How do you grip a surface where greasy side chains, exposed prolines and charges of both signs sit side by side? That is the problem posed by this YqcC-like domain-containing protein from an unclassified Alteromonas.

Here is the target: MSYIALSAALDVLAITMQKANLWPEQVPTKEALQSSEPFAIDTMPFESWLAFIFIPKMRMIVDEKMPIPPMNIAPAAEVYLHLTNEDSAGKGVVEQLQRIDAIAKQYQVSFKNSDGKYS

And here is our 68-residue starting minibinder: MSEEELEDFFIKHSGPIIIIVKEGVEKGLSKKEIRRLVLEFAKRRGFDPEQEKFAMRIFERAWEKLSQ

Structure prediction before any mutation:
């Protein structure tokens, strides 16, 4: 089921970030989290955006059984994380985001096949 | 746009925009040429002016990181 797969992938993403020392040690300020700019990316590192905005948003979707949105976030990790050929831990984060993107794609296919189309 | 709509925009559209920039850099296209491709993408997706502004911010960041 898509929600079970998404929940597991989020857990692995968080663990992978922690093992790679990419999990932020400081919680962003309320102003950073509530930036008037559309991309909190301007006010915090991408790792912080993943930990404090993306992951909580996806967990809420799972917990409340909300529709899983279309997404393609893994390329952002390739751009916003500093990745080298020697940074296998950072590649693990990209791989988990690719898995999450794929789960969302599978959900979109499943939703379409269910004949539940309303606008 | 609400904060939720902006987050959803980034989650959905940042990837395709970044891929356009990455492929353009790999092909040796100029910044101006790649900007045009992102603007054409925005037009095809029907982005309103606020969405287009955010797409261009993603473009600038991707260009900065990928053209080094």
């Amino acid at each position: 089921m898509s929600y079970i797969a998404l929940s597991a992938a989020l857990d692995v993403l968080a663990i992978t970030m922690q093992k790679a020392n990419l999990w932020p040690e400081q919680v962003p300020t309320k102003e950073a989290l509530q930036s008037s700019e559309p991309f909190a990316i301007d006010t915090m590192p991408f790792e912080s955006w993943l930990a404090f905005i993306f992951i909580p948003k996806m967990r809420m979707i799972v917990d409340e059984k909300m529709p899983i949105p279309p997404m393609n976030i893994a390329p952002a990790a390739e751009v916003y994380l500093h990745l080298t050929n020697e940074d296998s831990a950072g590649k693990g984060v990209v791989e988990q985001l690719q898995r999450i993107d794929a789960i969302a794609k599978q959900y979109q296919v499943s939703f379409k096949n269910s004949d539940g189309k309303y606008s | 746009m609400s904060e939720e709509e902006l987050e959803d925009f980034f989650i959905k559209h940042s990837g395709p925009i970044i891929i356009i920039v990455k492929e353009g850099v790999e092909k040796g296209l100029s910044k101006k040429e790649i900007r045009r491709l992102v603007l054409e993408f925005a037009k095809r997706r029907g982005f309103d002016p606020e969405q287009e502004k955010f797409a261009m911010r993603i473009f600038e960041r991707a260009w900065e990181k990928l053209s080094q």

Every structure is model-generated, and every binding effect is predicted from those structures, not measured.

The binder's first helix lies across target residues including Trp49, Lys57 and Pro75, while its third reaches the target's Phe39 loop and Tyr80. Each candidate makes swaps in the best binder so far, the incumbent. Swapped residues are always the binder's, and the partners they touch are the target's.

We begin in the first helix with D8Y, S14M and G15Q. Asp8 forms a salt bridge with Lys57, Ser14 grazes Asn72, and Gly15 shares a backbone hydrogen bond with Asn72. Think of this trio as a large downgrade to predicted binding. No reliable pose emerges; perhaps the longer side chains crowd the place where the backbones meet.

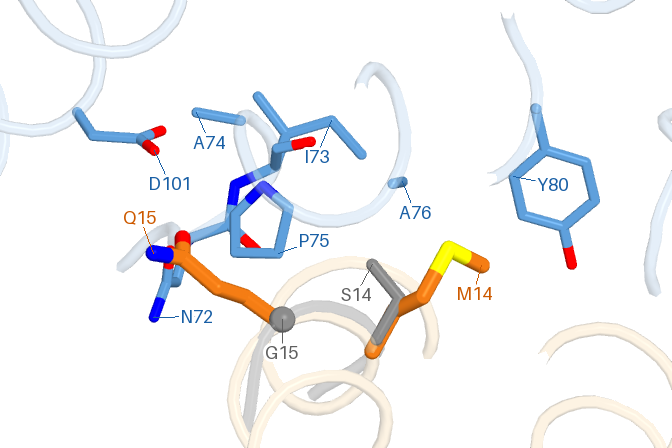
S14M and G15Q are overlaid on the incumbent's pose near target Asn72, Ile73 and Ala76, with old side chains gray, new ones orange and target residues blue. In every panel, a dashed line is a polar contact in that particular model; the text follows the consensus of the predictions, so the two can differ.

Next come I19F and F54M. Ile19 rests on Pro75, and the binder's Phe54, in the third helix, on Phe39. Against the target, this candidate is predicted to perform far worse than the incumbent. Its placement is uncertain, and either hydrophobic fit may have suffered.

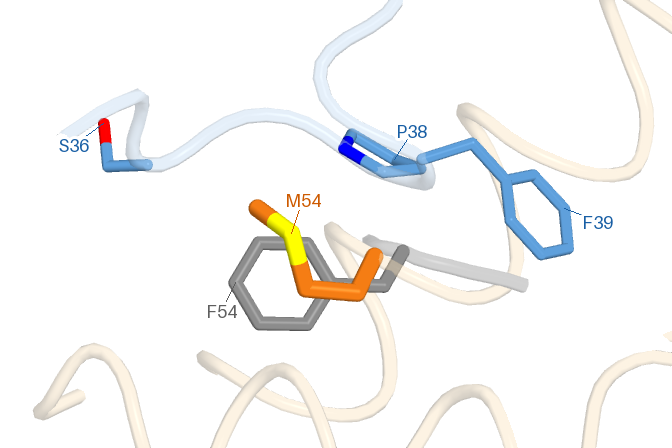
F54M is shown beside target Ser36, Pro38 and Phe39.

Now take I11L, K22R and R57F. Ile11 nestles among target Trp49, Phe54, Lys57 and Met71, while Lys22 pairs with Glu78 and Arg57 with Asp42. The candidate shows essentially unchanged computed binding. Leu11 adds Ile73, Arg22 keeps its salt bridge, and Phe57 merely leans on Asp42. The conservative swaps probably preserve enough of the grip, but the incumbent stays.

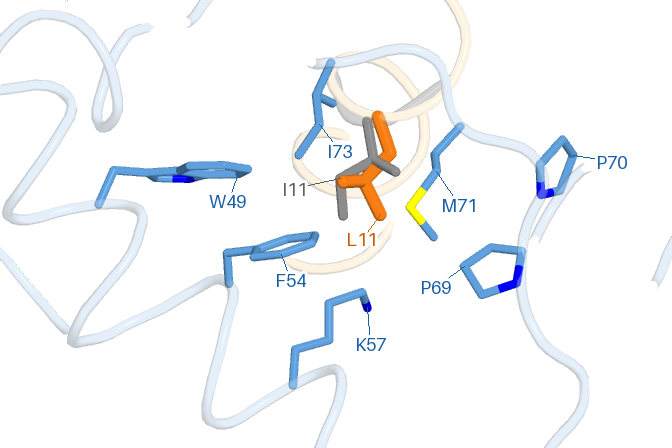
I11L sits among target Trp49, Phe54, Met71 and Ile73.

What about E7Q, I11Q and F54W? Glu7 touches Ile53 and pairs with Lys57, Ile11 fills its hydrophobic pocket, and binder Phe54 meets Phe39. With these in place, predicted binding falls steeply. No dependable pose results, and burying a polar amide at position 11 is one plausible cost.

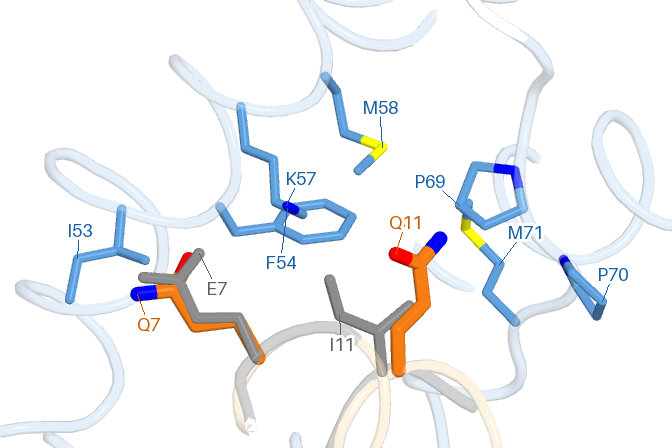
I11Q and E7Q are overlaid on the incumbent's pose near target Ile53, Phe54 and Lys57.

Consider E3L and I58V. Glu3, early in the first helix, skims Gln34 and Ser35; Ile58, in the third, skims Tyr80. Given these swaps, the model expects greatly improved binding. Leu3 now lies against Gln34 and Val58 against Pro38. Binder Phe10 leaves Ile41 and Trp49 for Glu37 and Pro38, and binder Glu7 loses its salt bridge. A better seat on the target's loop may explain the gain, though neither swap can claim it alone. This becomes the incumbent.

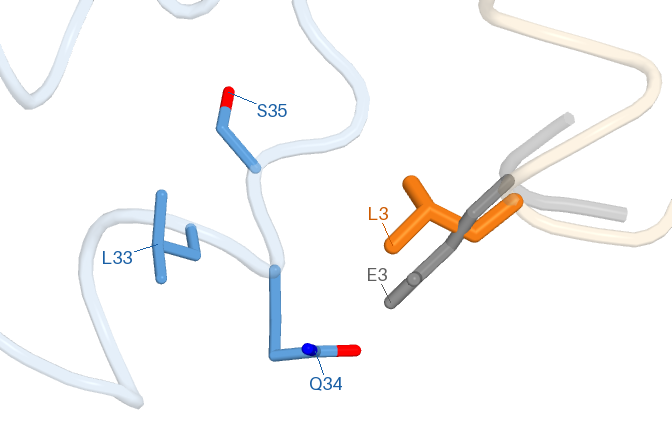
E3L appears beside target Leu33, Gln34 and Ser35.

On that background come G15A, R57S and L66S. Gly15 grazes Asn72 and Pro75, Arg57 now pairs with Glu37, and Leu66 touches Val79. Think of these as a major downgrade to modelled binding. No convincing pose remains, possibly because the serines surrender both a charge pair and hydrophobic contact.

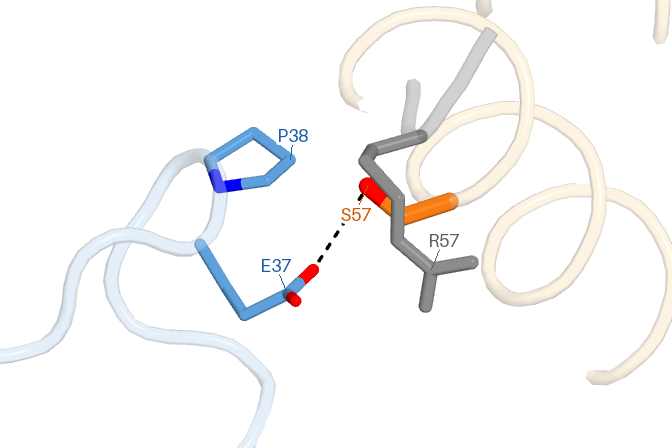
R57S is shown with target Glu37 and Pro38.

F10V, S14F and R61L all face the target's loop. Phe10 touches Glu37 and Pro38, Ser14 touches Phe39, and Arg61 pairs with Glu37 while lying along Pro38 and Ile41. Against the target, the candidate is expected to fare far worse than the incumbent. Without a trustworthy pose, lost charge and crowding are only guesses.

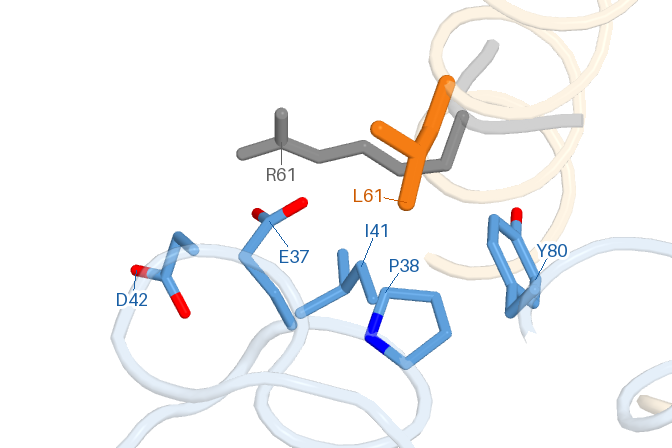
R61L is overlaid on the incumbent's pose near target Glu37, Pro38 and Tyr80.

Now pair D8Y with K65V. Asp8 bridges to Lys57, and Lys65 lies on Val79 and Tyr80. This candidate shows reduced predicted binding. Tyr8 rests on Lys57 and Pro69, and Val65 adds Leu83, but the salt bridge goes, as does binder Ala62's hydrogen bond to Tyr80. The new packing apparently cannot repay those polar losses.

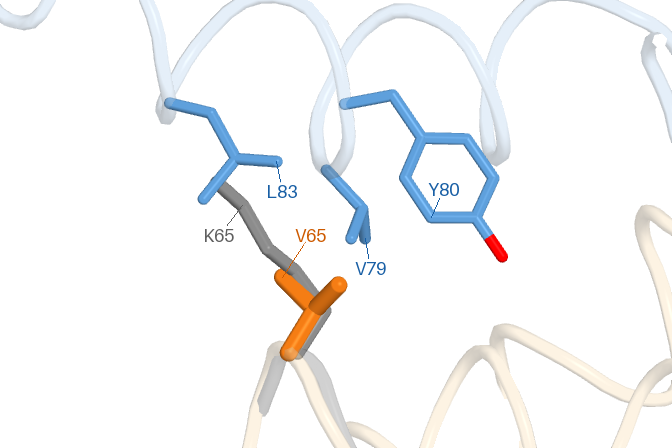
K65V appears with target Val79, Tyr80 and Leu83.

Back in the first helix, we have K12F, P16T and I18W. Lys12 touches Pro70, Pro16 brushes Asn72, and Ile18 sits on Pro75 and Ala76. With these in place, modelled binding drops sharply. The pose is unresolved; tryptophan may be too large for position 18.

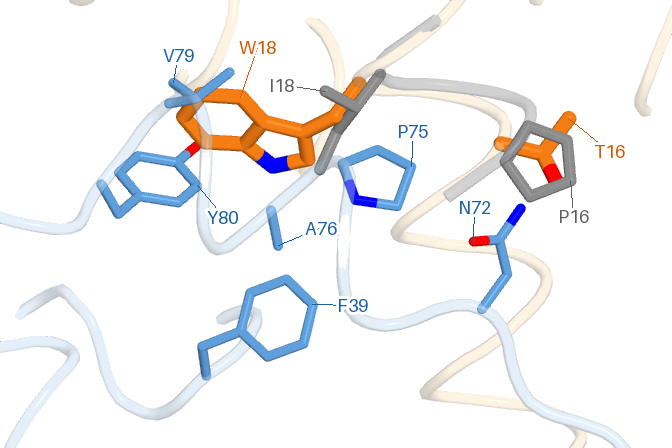
I18W and P16T are overlaid on the incumbent's pose near target Asn72, Pro75 and Ala76.

E7D and D8E exchange neighboring acids. Glu7 hardly reaches Ile53 and Lys57, while Asp8 pairs with Lys57. Given this exchange, the model expects diminished binding. Yet Glu8 keeps the salt bridge and Asp7 remains peripheral, so the contacts offer no clear explanation.

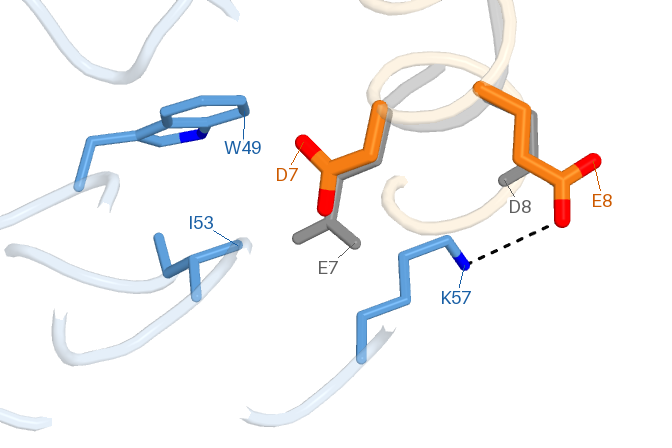
E7D and D8E are shown near target Trp49, Ile53 and Lys57.

Take L6T and R61K. Leu6 rests on Ser36, and Arg61 spans Glu37, Pro38, Ile41 and Tyr80. Think of this pair as a severe downgrade to predicted binding. Thr6 scarcely reaches Ser36, and Lys61 abandons the loop, touching just Val79 and Tyr80. Both changes seem to loosen the hold on that loop, although the positive charge is kept.

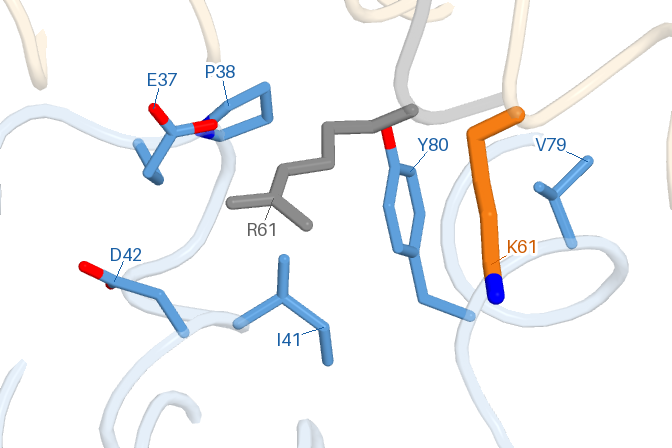
R61K appears with target Glu37, Pro38, Val79 and Tyr80.

Next are F10G, R57L and A62F. Phe10 and Arg57 both engage Glu37 and Pro38, and Ala62's backbone hydrogen-bonds to Tyr80. Against the target, this candidate is computed to perform far below the incumbent. It has no settled pose; glycine could weaken the first helix, and leucine cannot pair with an acid.

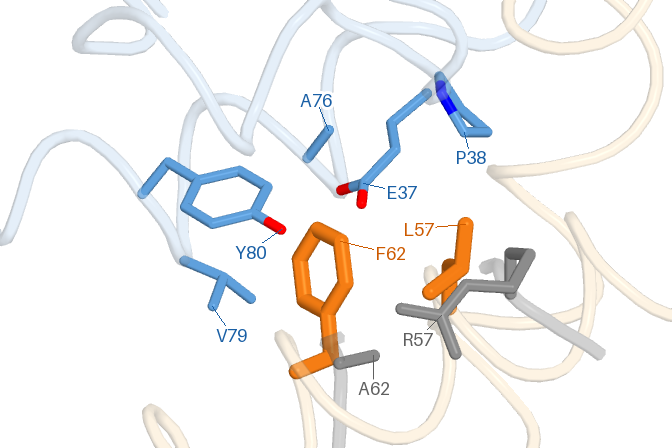
A62F and R57L are shown with target Glu37, Pro38 and Tyr80.

K22R returns, now with L29K. Lys22 pairs with Glu78, and Leu29, in a binder loop, has no lasting partner. The candidate shows about the same predicted binding, so neither swap is kept. Arg22 retains the bridge and Lys29 finds no steady contact, suggesting that either cation serves at position 22.

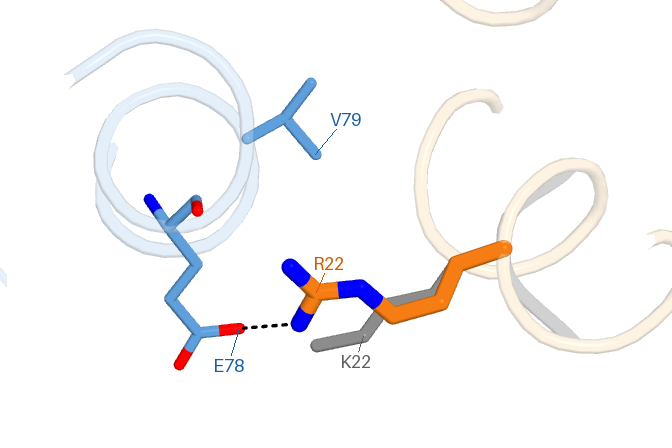
K22R sits beside target Glu78 and Val79.

Now combine D8Y, F10R and R61L. Asp8 pairs with Lys57, Phe10 covers Glu37 and Pro38, and Arg61 pairs with Glu37. With these in place, expected binding plunges. Tyr8 and Arg10 hydrogen-bond to the backbones of Pro67 and Ser35 respectively, and Leu61 touches Pro38. But both salt bridges vanish, along with binder Ile11's backbone bond to Asn72, which probably outweighs the additions.

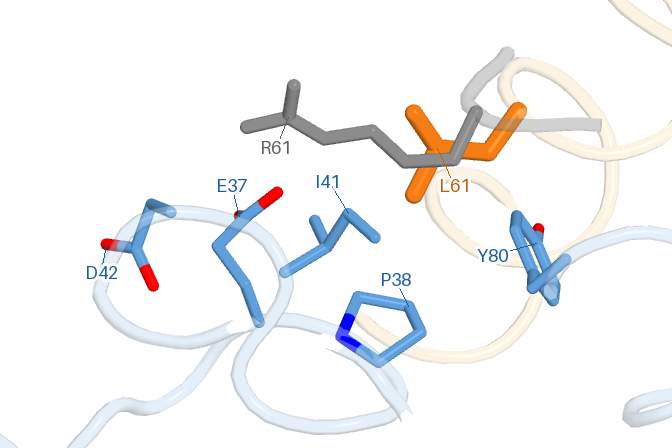
R61L is shown with target Glu37, Pro38 and Ile41.

What about F10D, P16S and L66I? Phe10 lies on Glu37 and Pro38, Pro16 brushes Asn72, and Leu66 meets Val79. Given these, the model expects improved binding. Asp10 rests on Pro38 and Phe39 and hydrogen-bonds to the latter's backbone, while Ser16 and Ile66 keep the same partners. Binder Glu7 also regains its bridge to Lys57. A short carboxylate may suit the loop's exposed backbone, though its contribution isn't isolated. All three swaps enter the new incumbent.

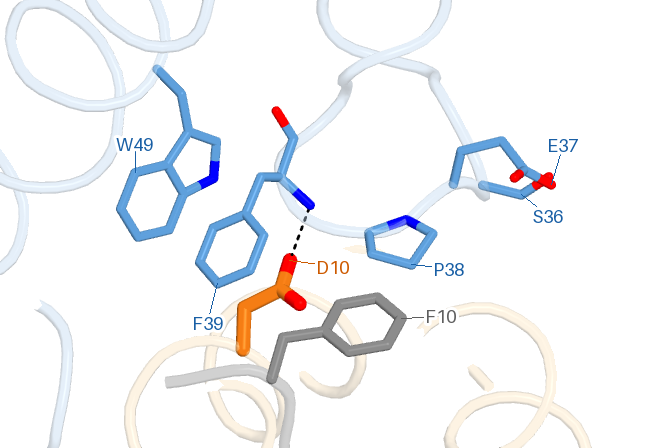
F10D appears beside target Glu37, Pro38 and Phe39.

Consider L6F, S16A and R61E. Leu6 touches Ser36, Ser16 grazes Asn72, and Arg61 still pairs with Glu37. Think of this set as a large downgrade to computed binding. No firm pose emerges, and repulsion between binder Glu61 and target Glu37 is a reasonable suspect.

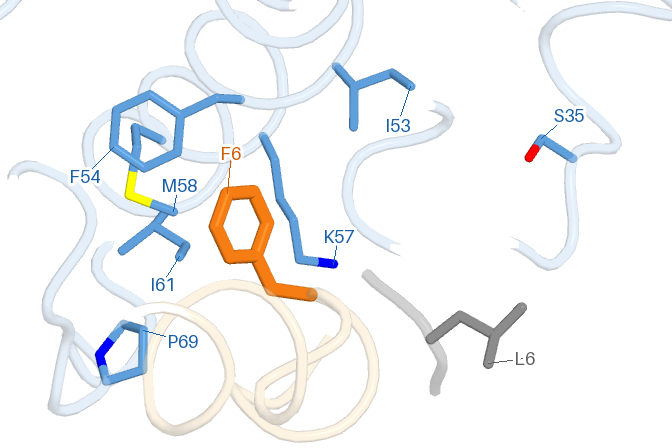
L6F is overlaid on the incumbent's pose, with target Ser35, Ile53 and Lys57 drawn.

Then come D10A, F54W and V58L. Asp10 bonds to Phe39's backbone, binder Phe54 covers Glu37 and Pro38, and Val58 touches Pro38. Against the target, this candidate is predicted to do far worse than the incumbent. All three new residues touch Pro38, but the hydrogen bond is gone and binder Arg57 and Arg61 lose that proline. Added bulk may be displacing them.

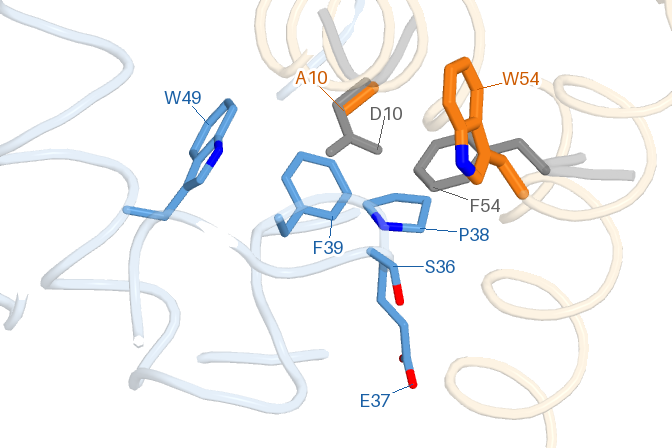
D10A and F54W are shown with target Glu37, Pro38 and Phe39.

The best design overall, predicted to bind far better than the start, carries E3L, F10D, P16S, I58V and L66I: MSLEELEDFDIKHSGSIIIIVKEGVEKGLSKKEIRRLVLEFAKRRGFDPEQEKFAMRVFERAWEKISQ

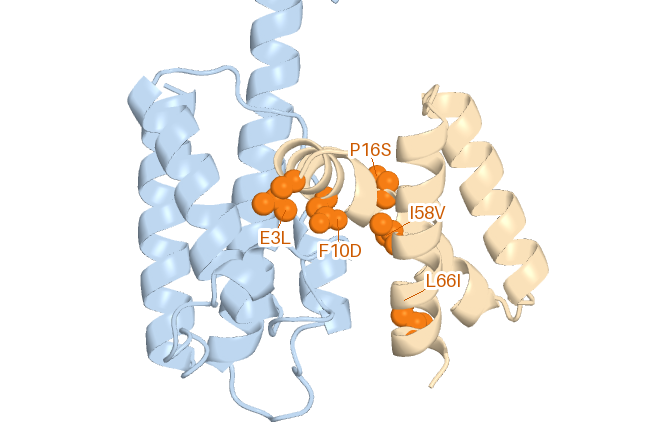
The final complex shows the target in pale blue, the binder in pale orange, and side chains changed from the start as orange spheres.

So what does this target want? The predictions favor a close fit around its Glu37, Pro38 and Phe39 loop: a short hydrogen-bond acceptor at binder position 10, phenylalanine at 54, a compact valine at 58, and arginines at 57 and 61. Leucines at 3 and 6 extend that grip to target Gln34 and Ser36.

Elsewhere they favor an aliphatic residue at binder position 11 for the target's Trp49 pocket, and others at 18, 19 and 66 for the patch from Pro75 to Val79. Binder Glu7 and Asp8 answer target Lys57, and either lysine or arginine at 22 answers target Glu78.

Because the swaps come in groups, the warnings are inferences. Still, the predictions lean against trading the salt bridges at binder positions 8 and 61 for packing, putting a polar side chain at 11, or adding bulk at 14, 15, 18 or 54.